# Fitting a minibinder to a HicA toxin

A histidine on one of the target's strands sat where two of the binder's helices met the site, touched by a phenylalanine from one and polar side chains from the other. It belonged to a HicA family toxin from a type II toxin-antitoxin system of Listeria booriae.

Target sequence: MTPKQMIKLLRQNGFKKVTQRGSHLKMYHPVTERTVIIPMHNQDLGKGLEQCILKAGGSTLTPAYMQ

Starting minibinder, 94 residues: NEPLPGETPSERLARLMFLMYDILAPLVRRRLAELGYGESEEDVPESLVRRITDRINDVLVYEMYSGRFVPRSEEDLRREARRKLREYERINNQ

This is the structural model for those sequences.
């Protein structure tokens, strides 16, 4: 998925944007207290990084496009 | 790089990723000045520093997420940043 799609998915799951360093966005979930970093390049995240971010965001996150 | 009070593992990892960026950017700037992209570090275009730093940091973010790189100190971050910069230069031939 793209970085924009990942950010949208995380926002739909209760994550909020916190701050940014260069092209890297930090998002935080106030209930689960989980934090993730998303590289915001225009390119696809790639399957490896996509899975890492989803795992860091929580075991219940499922990309809607995969179903 | 001691855990902050009440910091979760994911918060600590994210903080280290941002710290890595802050360590890496000055190294990239210095190297670009050495290669002639400015008469001094201050003259190196900021957009170029950010672009290269972001590309290198993408690799480090993945390696930190995947467990391939597990920093235990700020010294670990600095050593890995220098190593990645040399690796980036080798791959990009300049």

The binder's first helix lay across the target's strands. Its second ran past that histidine, His24, to a helical patch around the target's Leu49. Every structure here was predicted, and each change was judged from the computed interface, with nothing measured. Each step altered the baseline, meaning the best design so far.

Step 1. F18D changed the binder's Phe18, which rested against the target's Thr19, Gln20, Arg21, His24, Lys26 and Ile37. D54T changed Asp54, which hydrogen-bonded to the target's Ser23 and touched His24 and His41. The pair was predicted to be very harmful. No reliable binding arrangement emerged, perhaps because a short, charged aspartate could not cover the surface that the ring had.

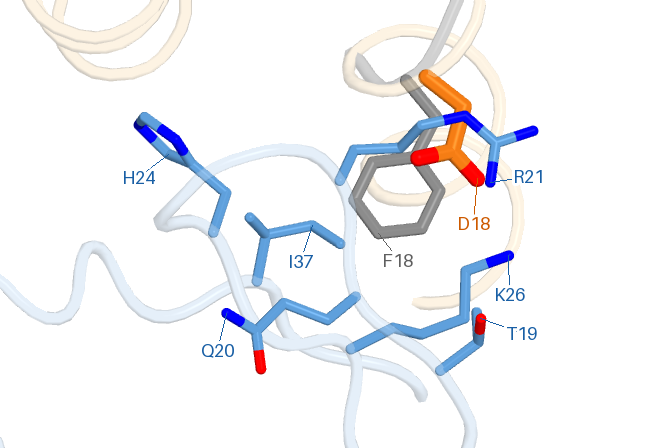
F18D overlaid on the earlier pose, with the old side chain gray, the new one orange and target residues, including Arg21, His24 and Ile37, blue. Only one of the repeated predictions is pictured each time, with dashes for its possible hydrogen bonds; the discussion ignores those that don't recur across predictions.

Step 2. E11R reversed the charge of first-helix Glu11, which grazed the target's Tyr28, Glu33 and Thr35. This substitution was predicted to be harmless but no real gain, so the baseline stayed. The arginine only brushed Tyr28 and Thr35, suggesting a tolerant position at the rim.

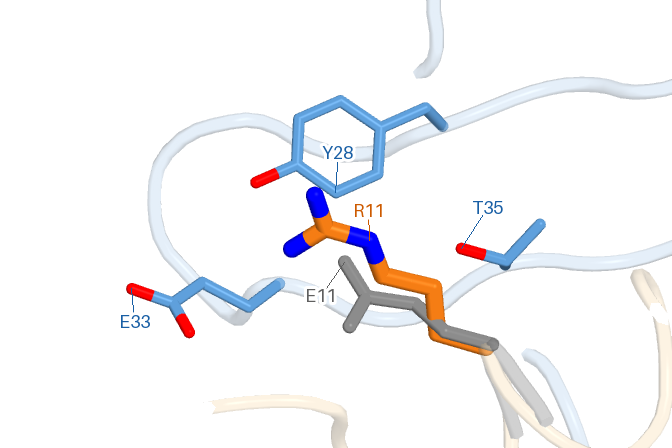
E11R beside the target's Tyr28, Glu33 and Thr35.

Step 3. A14I enlarged Ala14, which sat against the target's Thr35 and Ile37, while Y62V shortened Tyr62, which lay on the target's Gly48, Leu49 and Cys52. Together they were predicted to be harmful. The binder's placement became uncertain; crowding at the strands or lost coverage of the helical patch could have been responsible.

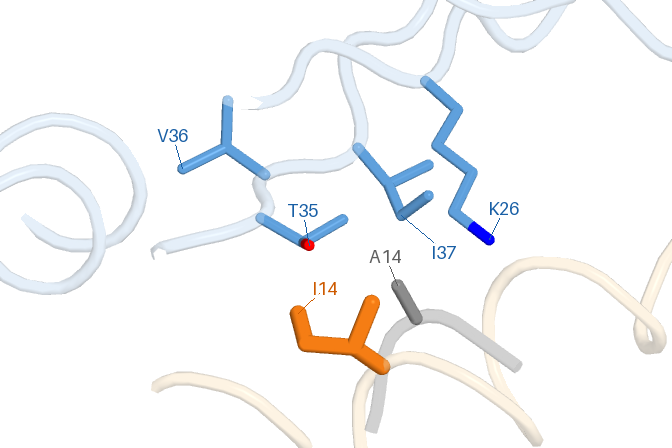
A14I with the target's Lys26, Thr35, Val36 and Ile37.

Step 4. E11D shortened the peripheral Glu11, and Y65F took the hydroxyl from second-helix Tyr65. That tyrosine hydrogen-bonded to the target's Ile37 backbone and nestled among Leu49, Cys52, Ile53 and Ala56. The prediction was strongly harmful, with no dependable pose. Losing the backbone bond was a plausible cause, though Y65F was not tested alone.

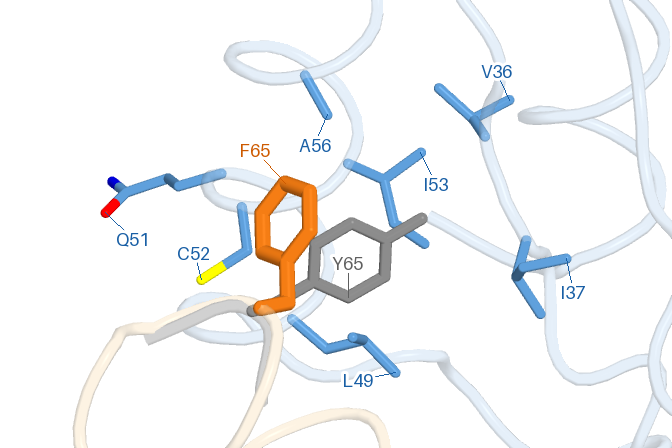
Y65F overlaid on the earlier pose, near the target's Ile37, Leu49, Cys52 and Ile53.

Step 5. F18D again removed the ring lying across the target's strands, this time with D54N, which neutralized the partner of the target's Ser23. This combination was predicted to be harmful, and the complex could not be modelled confidently. The penalty was smaller than in step 1, possibly because asparagine kept aspartate's shape better than threonine did.

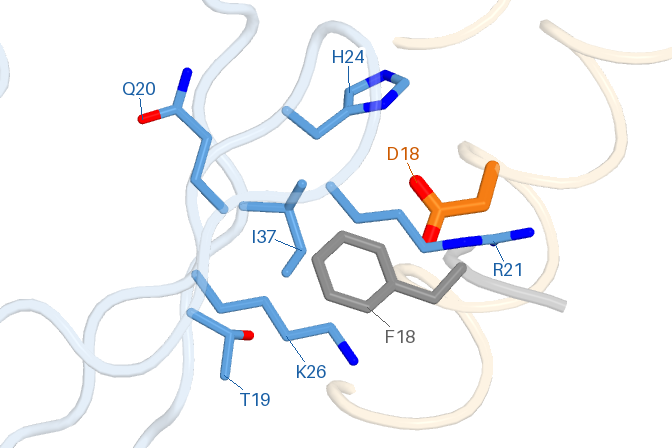
F18D among the target's Thr19, Gln20, Arg21, His24, Lys26 and Ile37.

Step 6. F18Y added a hydroxyl to that same ring, and Y21F removed one from the binder's Tyr21, which leaned on the target's Arg21 and Gly22. S66E put a charge where Ser66 skimmed the target's Cys52. The trio came out as very harmful in the prediction. With no trustworthy pose, the aromatic swaps could not be disentangled from the added charge.

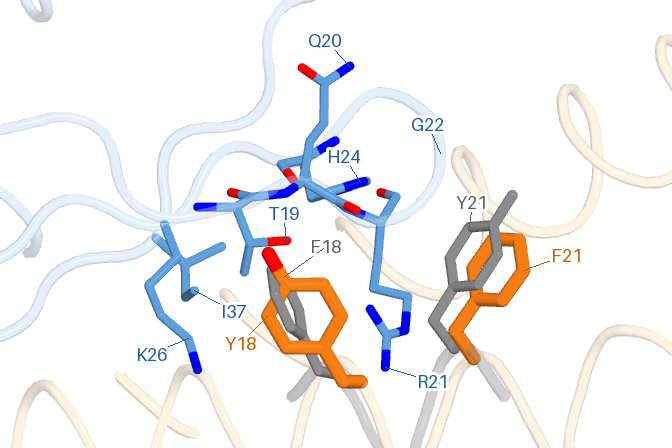
F18Y and Y21F overlaid on the earlier pose, by the target's Arg21, Gly22, His24 and Ile37.

Step 7. R50E reversed the charge of second-helix Arg50, which had no consistent contact with the target. It was predicted to be helpful and entered the baseline. The glutamate found no steady partner either, so contacts did not explain the gain. A negative charge may have better suited a target face carrying Arg21 and Lys26.

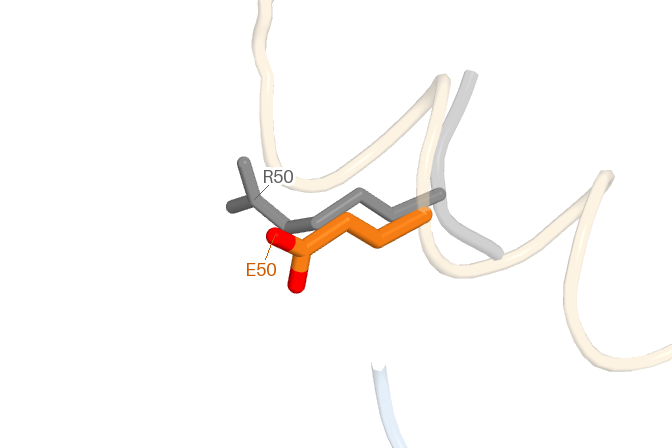
R50E, with no target residue close enough to draw.

Step 8. Y21T removed the ring beside the target's Arg21 and Gly22, and R55Y replaced Arg55, which just reached the target's His41. These substitutions were predicted to be harmful. The threonine kept Arg21 but lost Gly22, and the tyrosine only grazed His41. The binder's Asp54 also lost hydrogen bonds to the target's Ser23 backbone and His24, hinting at a looser hold on that turn.

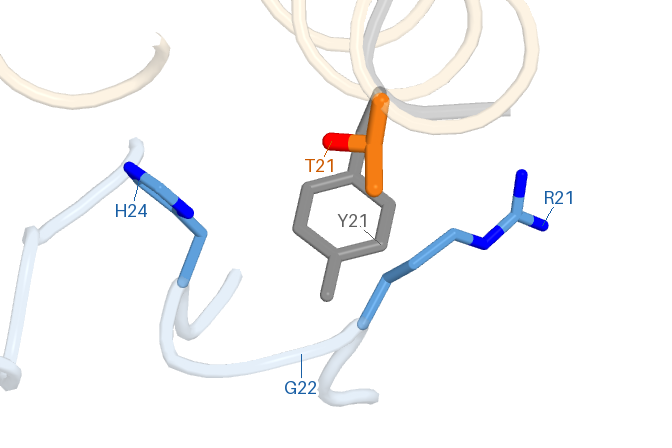
Y21T next to the target's Arg21, Gly22 and His24.

Step 9. D22A removed the first-helix carboxylate that formed a salt bridge with the target's Arg21, while R55Q changed the light contact with the target's His41. The predicted effect was severely harmful. No convincing pose remained, and the likelier culprit was alanine's inability to pair with a positive charge.

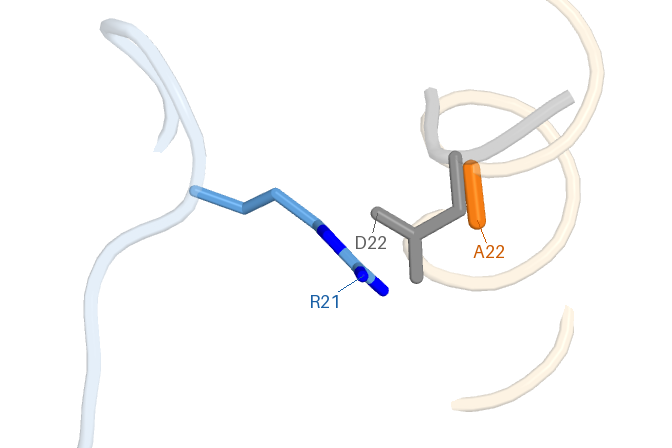
D22A opposite the target's Arg21.

Step 10. F18M and D22H altered two neighbours of the target's Arg21, the broadly packed ring and the salt-bridging aspartate. This too was predicted to be very harmful, leaving the binding geometry unresolved. Methionine lacks a flat face and histidine lacks a negative charge, so either could have weakened the fit.

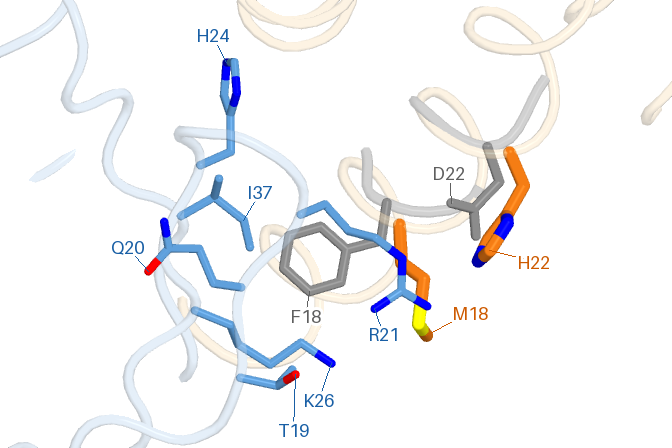
F18M and D22H overlaid on the earlier pose, near the target's Arg21, His24, Lys26 and Ile37.

Step 11. A14Q lengthened the alanine facing the target's Thr35 and Ile37. D58N neutralized second-helix Asp58, which hydrogen-bonded to the target's His24, His41 and Asn42. The result was computed to be highly harmful, with no secure placement. Glutamine may have been too large, or asparagine's amide may have put a hydrogen-bond donor where an acceptor was needed.

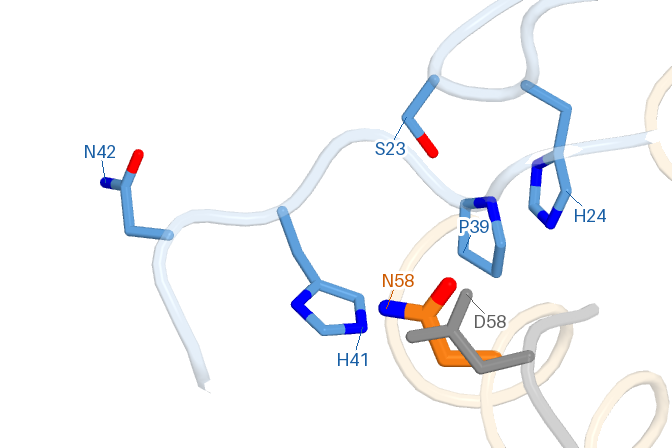
D58N with the target's Ser23, His24, Pro39, His41 and Asn42.

Step 12. E11R returned at the rim near the target's Tyr28, Glu33 and Thr35, joined by F69Y in a binder loop with no regular target contact. The pair was predicted to be helpful, and both were kept. The binder's Arg11 now formed a salt bridge with the target's Glu33, while Tyr69 stayed unengaged. The bridge may have contributed, but E11R alone had made no difference on the earlier baseline, so neither substitution could take sole credit.

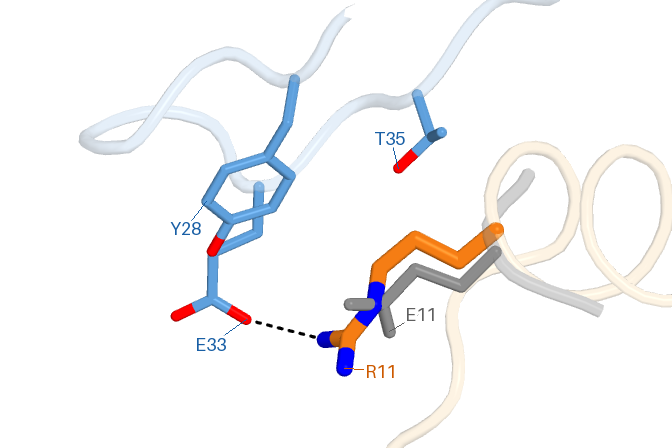
E11R and the target's Tyr28, Glu33 and Thr35.

Step 13. S10V replaced Ser10, which hydrogen-bonded to the target's Thr35 backbone, and D58L replaced the aspartate bonded to the target's His24, His41 and Asn42. Making both hydrophobic was predicted to be very harmful. The binder had no reliable position, probably because neither new side chain could satisfy those polar partners.

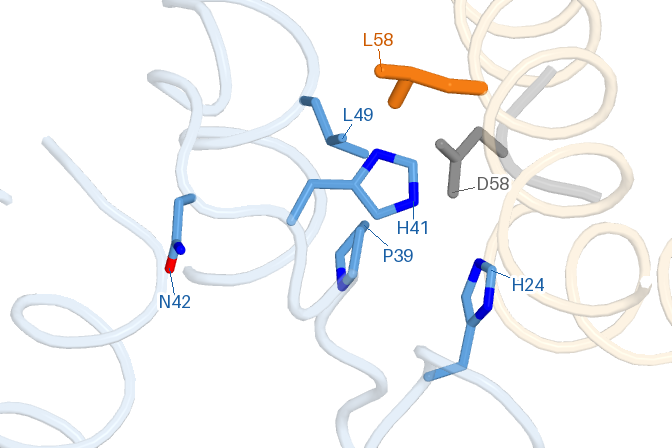
D58L among the target's His24, Pro39, His41, Asn42 and Leu49.

Step 14. N57M changed Asn57, which lay against the target's His24, and I91E changed a third-helix residue without a steady target partner. Predicted to be helpful, both joined the baseline. The methionine only brushed His24 and the glutamate remained unengaged, but the binder's Thr8 settled against the target's Glu33 and regained its backbone hydrogen bond. Contacts at the substituted positions offered no clear explanation.

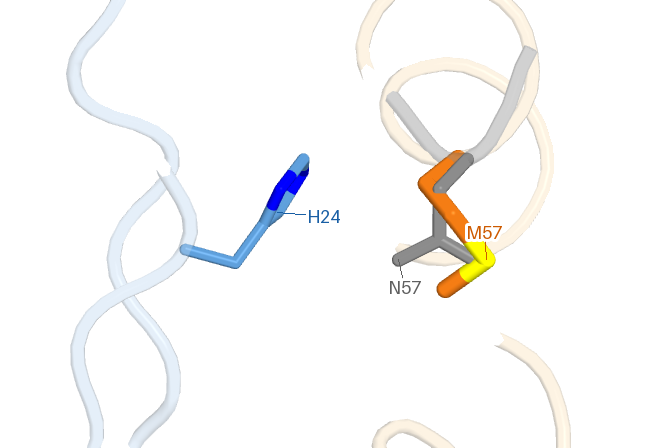
N57M beside the target's His24.

Step 15. N1M changed the binder's unengaged first residue, while R55P and S66T changed residues that lightly touched the target's His41 and Cys52, respectively. The set was predicted to be helpful and was carried forward. The binder's Pro55 packed against His41, while Met1 and Thr66 added no contacts. Its Tyr21 gained a hydrogen bond to the target's Gly22 backbone, and its Asp54 lost one to His24. Proline often strains helices, but here it may have adjusted the local shape favorably, although it was not tested alone.

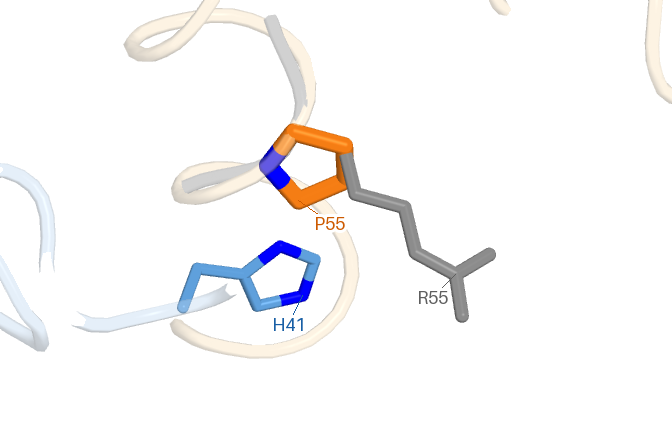
R55P beside the target's His41.

Step 16. A14V added two methyl groups to the alanine against the target's Thr35 and Ile37. On its own, it was predicted to be very harmful. Valine also reached the target's Lys26 and Val36, but the binder's Thr8 lost its hold on Glu33 and its Phe18 came off His24. Extra bulk probably wedged the helix away, consistent with the steps containing isoleucine and glutamine here.

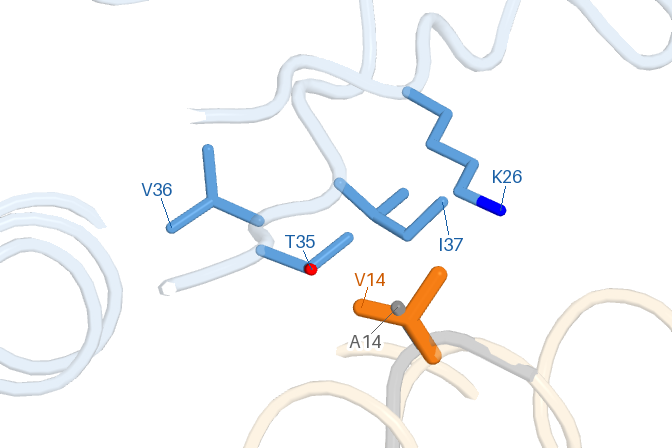
A14V with the target's Lys26, Thr35, Val36 and Ile37.

Step 17. Y62I replaced the tyrosine on the target's Gly48 and Leu49. Y65F changed the one bonded to the target's Ile37 backbone and seated among Leu49, Cys52 and Ile53. The computed effect was strongly harmful. Isoleucine kept both neighbours, but phenylalanine lacked the bond and lay against the target's Cys52 and Lys55. The binder's Asp58 and Val61 gained contact with Leu49, while its Thr8 and Arg11 lost strand contacts. As in step 4, the missing hydroxyl may have been an anchor.

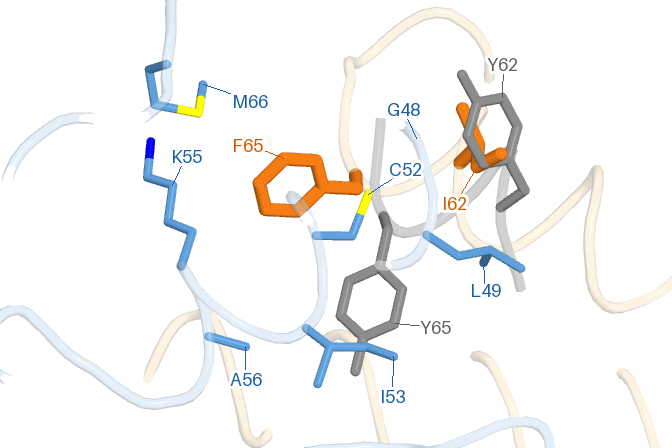
Y65F and Y62I near the target's Gly48, Leu49, Cys52, Ile53 and Lys55.

Step 18. D43E in a loop and L60E in the second helix changed residues with no lasting target contact. They were predicted to be harmful. Neither glutamate engaged the target, and despite some new contacts elsewhere, the salt bridge to the target's Glu33 and the hydrogen bond to its Gly22 disappeared. The cause seemed indirect, perhaps a charge disturbing the binder's own packing where leucine had been.

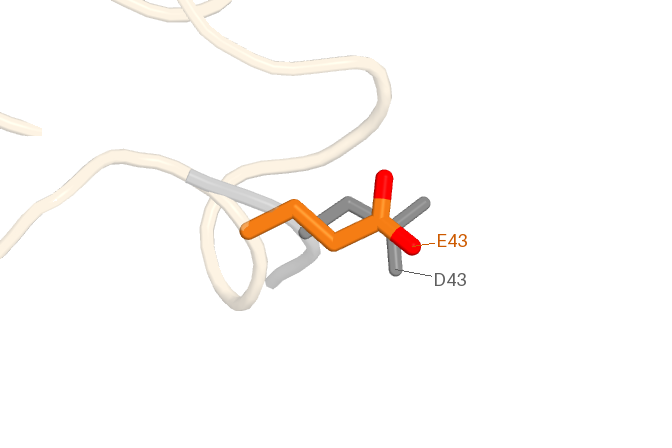
D43E with the old binder overlaid on the new pose and no target residue near enough to draw.

Step 19. M17I changed Met17, which touched the target's Ile37, and L19R changed a first-helix leucine without a steady target contact. The pair was predicted to be very harmful. Isoleucine still met Ile37 and arginine found no partner. The second helix gained a contact through Met57, but lost packing from Asp54, Pro55 and Tyr62, suggesting that the binder's helices had shifted.

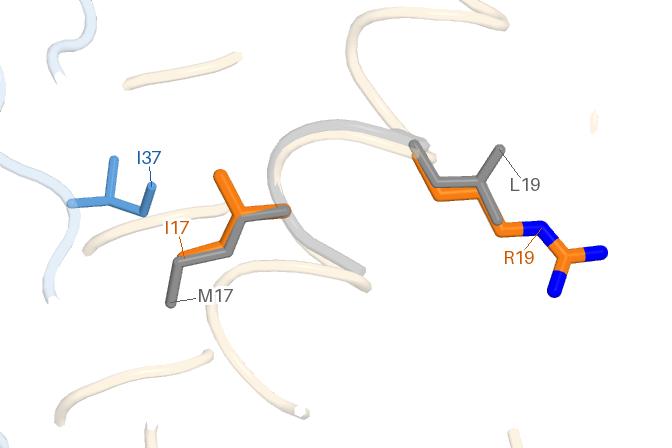
M17I and L19R with the target's Ile37.

The best design was the baseline from step 15, carrying N1M, E11R, R50E, R55P, N57M, S66T, F69Y and I91E. Its interface was modelled confidently and predicted to be far better than the starting one.

Final sequence: MEPLPGETPSRRLARLMFLMYDILAPLVRRRLAELGYGESEEDVPESLVERITDPIMDVLVYEMYTGRYVPRSEEDLRREARRKLREYERENNQ

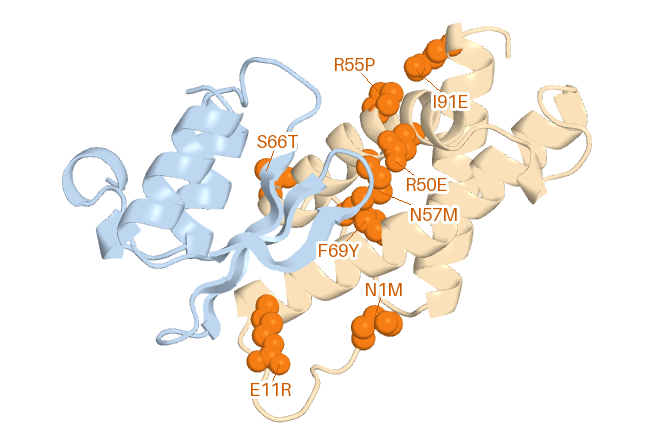
The final complex, with the target pale blue, the binder pale orange and side chains that differ from the start as orange spheres.

Along the binder's first helix, the predictions favored a tiny Ala14 against the target's Thr35 and Ile37, an aromatic Phe18 across the strands, and a hydrophobic Met17 on Ile37. The binder's aromatic Tyr21 and acidic Asp22 flanked the target's Arg21. Its small, polar Thr8 and Ser10 bonded to the target's backbone, and a positive Arg11 could pair with the target's Glu33.

On the second helix, they favored the carboxylates of Asp54 and Asp58 facing the target's Ser23, His24, His41 and Asn42, with the binder's Pro55 alongside and glutamate over arginine at position 50. The binder's Tyr62 and Tyr65 covered the helical patch, the latter also bonding to the target's Ile37 backbone.

The clearest thing to avoid was bulk at position 14. Evidence from combined substitutions, which was less specific, also argued against removing the aromatic rings or the Tyr65 hydroxyl, neutralizing the interface aspartates, or putting charges in place of the binder's Leu19 and Leu60.